# Designing a minibinder against a DUF1450 domain

A phenylalanine on a loop, followed by two arginines, is the landmark of this site on the target, a DUF1450 domain-containing protein from Bacillales. Every structure and binding change described here is a computed prediction, unconfirmed by measurement.

Target sequence: MRSAKFCERNVKVTEAGEAVDILQRDYADEVKVYVVDCFRRCLECRVKPFSRIQLTTIEAKDGETLVNKIIETVRGEESLK

Starting binder, 70 residues: GSSSSGDDAELRKKLKELIAEIRRRAKEKGIPAKKVREAIKEVLDLAKEGHYASAVTLAKQYLDDIDEAS

The binder's helix 2 (including positions 35 to 49) and helix 3 (including 53 to 68) face target F39, R41 and L55 on loops, and K5 and R52 on strands. Substitutions are always in the binder, and each mutant is compared with the baseline, the best design so far.

Mutant 1 combines E10→A, I31→V and Q61→E. E10 has no lasting contact, I31 grazes target L55, and Q61 rests on target F39 while hydrogen-bonding to R52 and the D37 backbone. Predicted affinity is compromised. No reliable pose emerges, but glutamate cannot donate a hydrogen bond as glutamine does, which may matter.

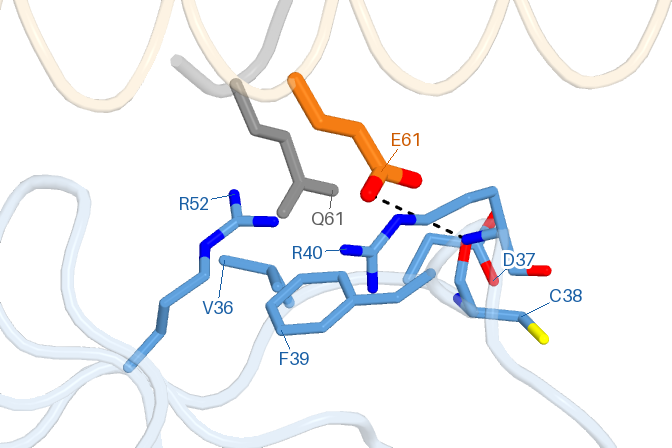
Q61→E near target D37, F39 and R52, with the old side chain gray, the new one orange and the target's residues blue. The close-ups each come from a single predicted structure, whose polar contacts are dashed; the discussion ignores those that don't recur across predictions.

Mutant 2 joins Q61→E to S5→P and E17→R, which replace helix 1 residues outside the interface. The change seems to hurt modelled binding. The pose is again uncertain, and suspicion falls on the shared glutamate, though it is not tested alone.

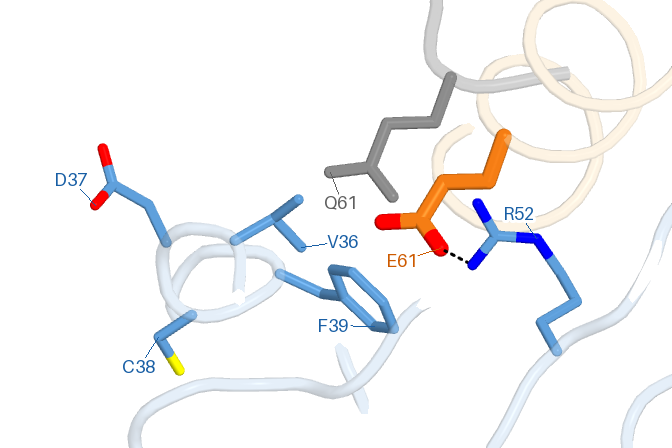
Q61→E beside target V36, D37, F39 and R52.

Mutant 3 carries A53→R and Y62→N. A53 makes no regular contact, while Y62 lies against target R52 and L55. The pair is estimated to boost binding and becomes the baseline. N62 hydrogen-bonds to R52 and still meets L55, while R53 stays unengaged. Target R52 trades its bonds to binder Q61 and D65 for a salt bridge with E42, and Q61 releases target D37. Binder L46 and S54 settle on target R40 and F39, respectively. Removing the bulky ring may let the helices reseat.

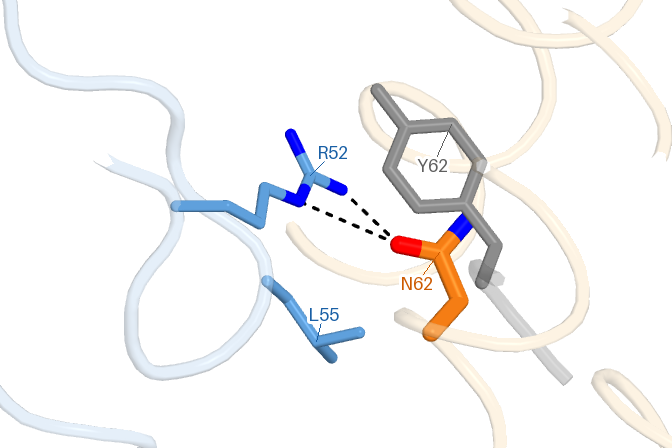
Y62→N with target R52 and L55.

Mutant 4 makes S54→T, N62→R and D65→E. S54 touches target F39 and the R40 backbone, N62 bonds to target R52, and D65 engages target K5 and the Q54 and L55 backbone. For predicted binding, the set is highly detrimental. No dependable pose results; arginine at 62 could plausibly repel R52.

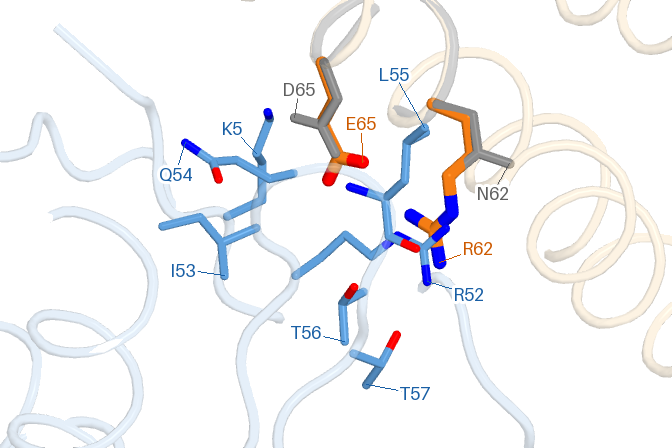
D65→E and N62→R, overlaid on the earlier pose, near target K5, R52, Q54 and L55.

Mutant 5 introduces A39→D, H51→E and Q61→D. A39 brushes target R52 and L55, loop residue H51 brushes target R41, and Q61 now leans on target K5. Computed affinity is severely compromised. The binder cannot be placed with confidence, suggesting that simply adding acids does not satisfy this basic site.

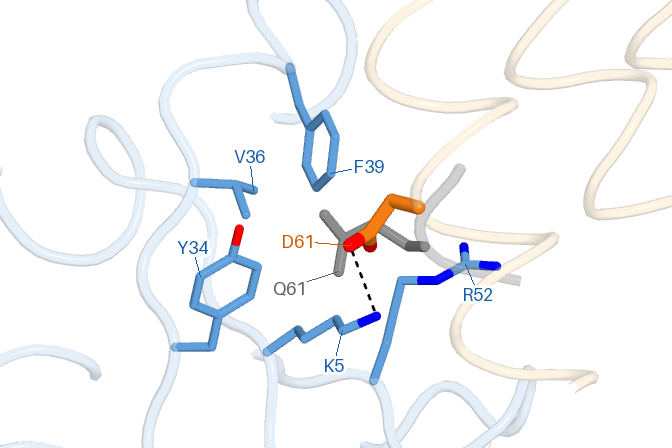
Q61→D near target K5, V36, F39 and R52.

Mutant 6 has G1→S, E49→A and T57→A. G1 is free of the target, E49 forms a salt bridge with target R41, and T57 sits against target F39. The change seems to hurt in the model. None of the new residues holds a contact, and binder L46 and S54 lose their packing on target R40 and F39. Trimming these side chains probably loosens the grip on that loop.

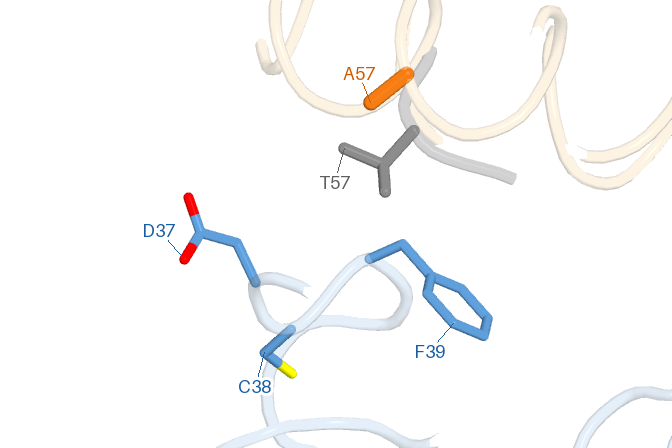
T57→A beside target D37, C38 and F39.

Mutant 7 brings L46→F, N62→E and D65→S. L46 lies along target R40 and R41, while N62 and D65 hold target R52, K5, Q54 and L55 between them. The model estimates greatly diminished binding. It offers no trustworthy pose, though altered side-chain lengths may break the polar network.

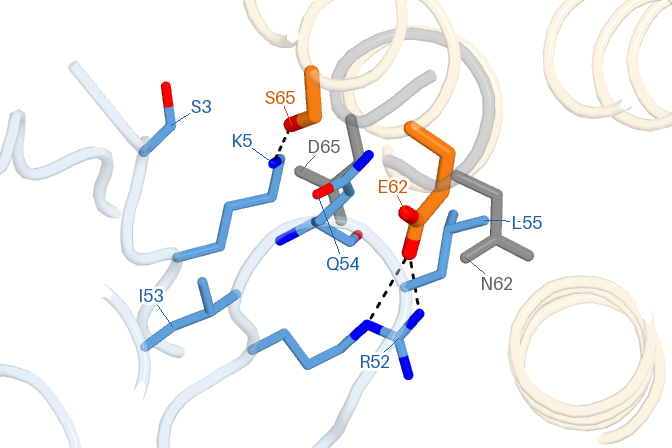
D65→S and N62→E near target K5, R52, Q54 and L55.

Mutant 8 reverses charges with K35→E and E42→R. K35 rests on target L55 and L80, and E42 pairs with target R52. As far as binding goes, the pair is predicted to be strongly detrimental. The pose is unresolved, but turning a salt bridge into an encounter between arginines is a likely cost.

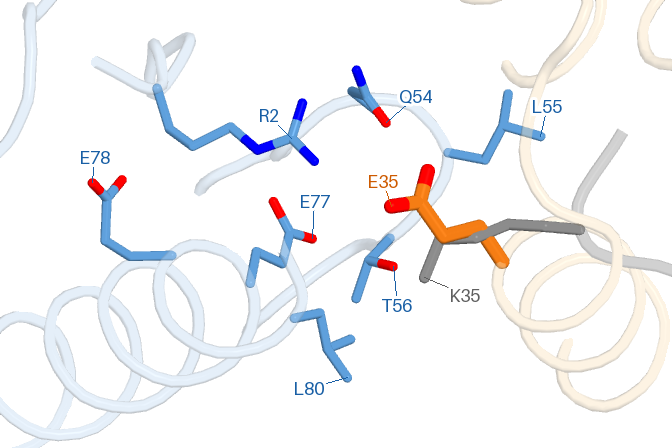
K35→E near target L55, E77 and L80.

Mutant 9 combines K16→R, away from the interface, with E49→A and T57→G, whose original residues meet target R41 and F39. Expected affinity is compromised. The new residues make no lasting contact, and binder L46 and S54 again lose packing on target R40 and F39. Fresh hydrogen bonds, from binder K35 to the target's Q54 backbone and from binder E42 to the target's own T57, apparently do not compensate.

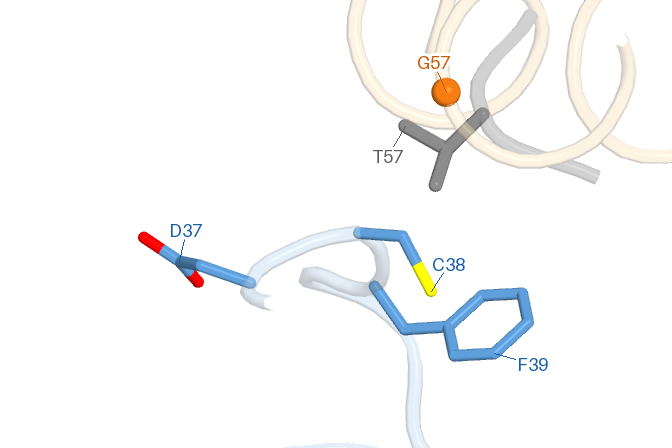
T57→G beside target D37, C38 and F39.

Mutant 10 carries A39→R, L46→F and N62→D. A39 skims target R52 and L55, N62 engages both, and L46 covers target R40 and R41. The change seems to hurt computed binding badly. D62 gains a salt bridge to R52 and F46 lies on target F39 and R41, but R39 puts positive charge beside R52, and binder E49 loses its packing on R41. Repulsion may outweigh the gains.

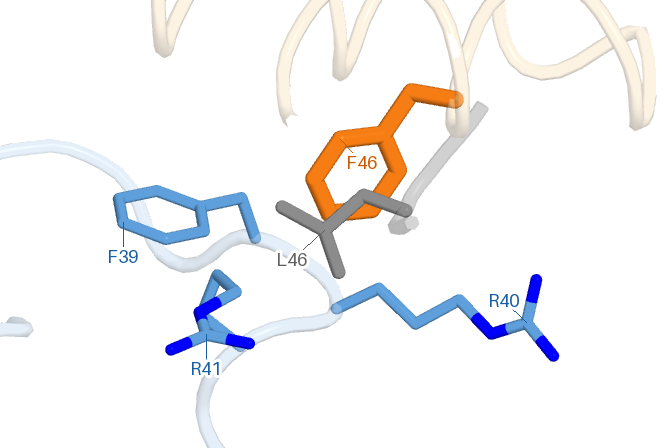
L46→F with target F39, R40 and R41.

Mutant 11 pairs L58→Y with E68→Q. L58 nestles against target F39 and R52, while E68 hydrogen-bonds to target R2 and S3 and pairs with K5. The model estimates sharply diminished binding. Without a credible pose, crowding by tyrosine and loss of the acid's charge both remain possible causes.

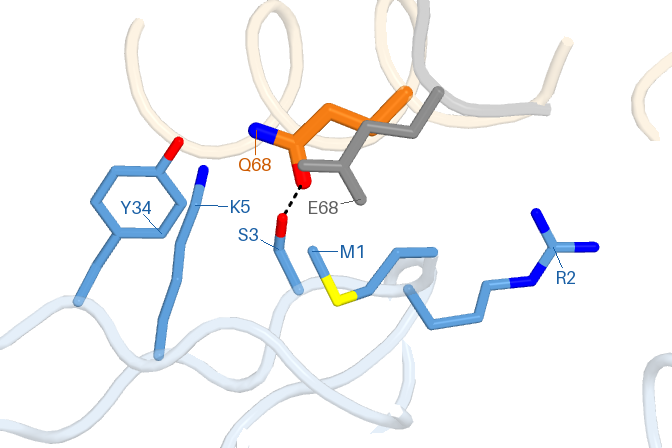
E68→Q near target R2, S3 and K5.

Mutant 12 makes K35→M, I66→Q and E68→T. K35 and I66 both touch target L55, and E68 holds the target's N-terminal segment. For modelled binding, the set is very detrimental. No clear pose is found; glutamine may suit L55 poorly, and threonine lacks glutamate's reach and charge.

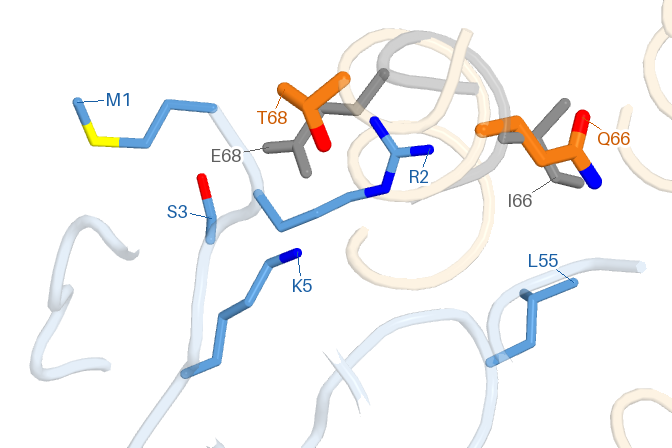
E68→T and I66→Q, overlaid on the earlier pose, near target R2, S3, K5 and L55.

Mutant 13 has D7→E and I22→T, at noncontacting helix 1 positions, plus T57→S, where threonine meets target F39. Predicted affinity is improved, and all three enter the baseline. S57 keeps F39, rests on target D37 and hydrogen-bonds to its backbone, although binder E49 loses packing on target R41. Dropping the methyl group may let the hydroxyl approach the loop, but the other substitutions could contribute.

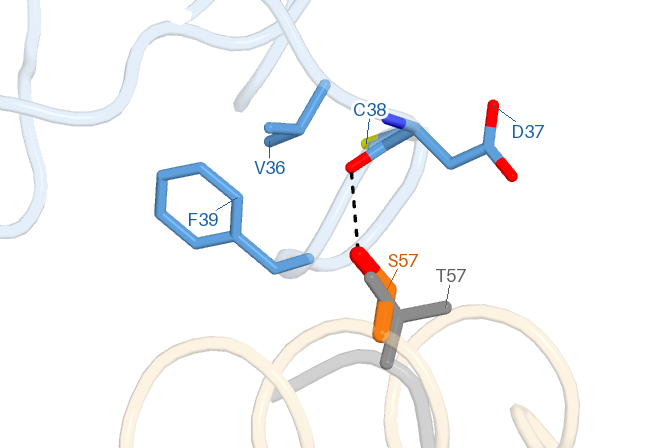
T57→S beside target D37, C38 and F39.

Mutant 14 introduces K13→R in helix 1 and K60→R in helix 3. Neither lysine regularly touches the target. The change seems to hurt predicted binding greatly. The arginines are also unengaged. Binder K35 gains a bond to the target's Q54 backbone, but S54 releases target F39 and R40, and S57 loses its bond to target D37. The contacts do not explain how these substitutions cause that shift.

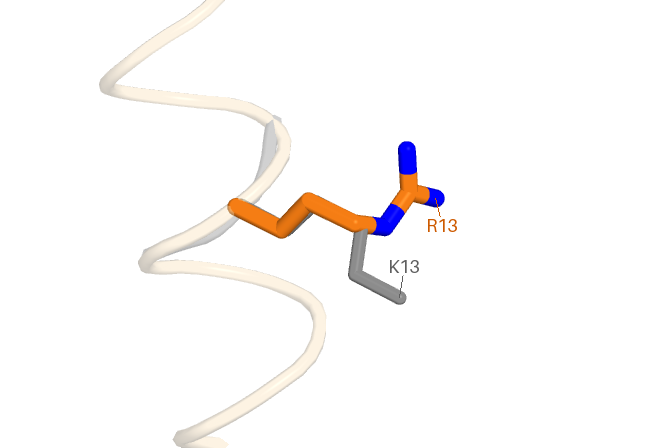
K13→R, with the old binder overlaid on the new pose and no target residue close enough to draw.

Mutant 15 combines A20→R, D64→S and I66→V. A20 is outside the interface, D64 grazes target K5, and I66 leans on target L55. The set is estimated to boost binding and becomes the baseline. V66 retains L55, R20 and S64 have no stable partner, and binder E68 loses its salt bridge to K5. Nothing in these contacts accounts for the gain.

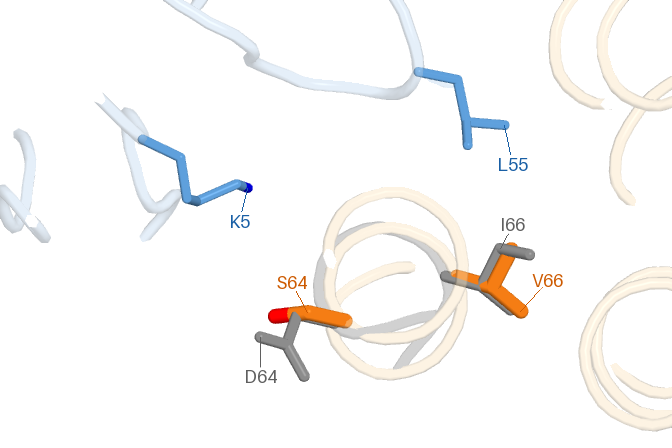
I66→V and D64→S with target K5 and L55.

Mutant 16 carries E17→R, E49→A and Q61→E. E17 is clear of the target, E49 pairs with target R41, and Q61 lies on target K5 and V36. For computed binding, the set is strongly detrimental. E61 and binder S64 gain bonds to K5, and binder K35 trades target L80 for Q54 and E77. However, A49 and binder L46 lose R41, and binder S54 loses its bond to target R40. Weakening the hold on the F39 loop probably costs more than the new bonds repay.

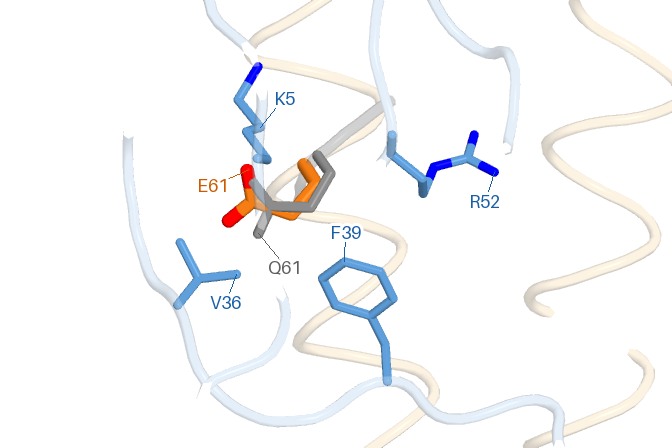
Q61→E near target K5, V36, F39 and R52.

The best design is mutant 15, predicted to bind far better than the start. It carries D7→E, A20→R, I22→T, A53→R, T57→S, Y62→N, D64→S and I66→V.

Final sequence: GSSSSGEDAELRKKLKELIRETRRRAKEKGIPAKKVREAIKEVLDLAKEGHYRSAVSLAKQNLSDVDEAS

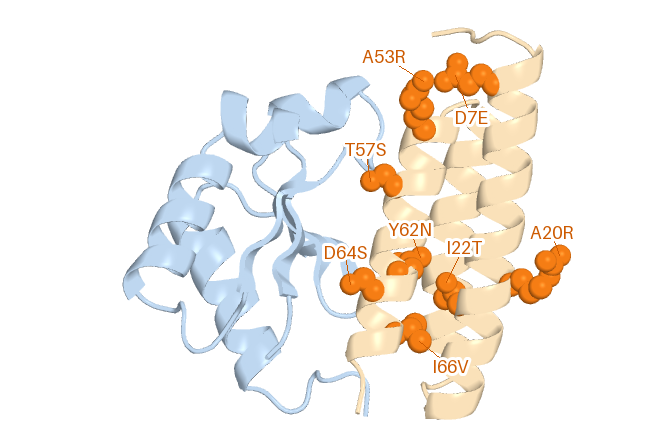
The final complex, with the target pale blue, the binder pale orange and side chains that differ from the start as orange spheres.

The predictions favor a binder that holds the target's D37 to R41 loop with small hydroxyl side chains at 54 and 57, leucines at 46 and 58, and an acid at 49. Target R52 is best served by binder E42 and a compact, neutral N62. Target L55 suits aliphatic packing from binder K35, A39 and V66, while binder acids D65 and E68 engage target K5 and S3, respectively.

The predictions disfavor designs with an acid at 61, arginine at 39, 42 or 62, aromatic rings at 46 or 58, or side chains stripped back at 49 and 57. Because every substitution comes with others, these preferences are inferences. Even conservative changes outside the interface deserve checking for their effect on the modelled grip around target F39.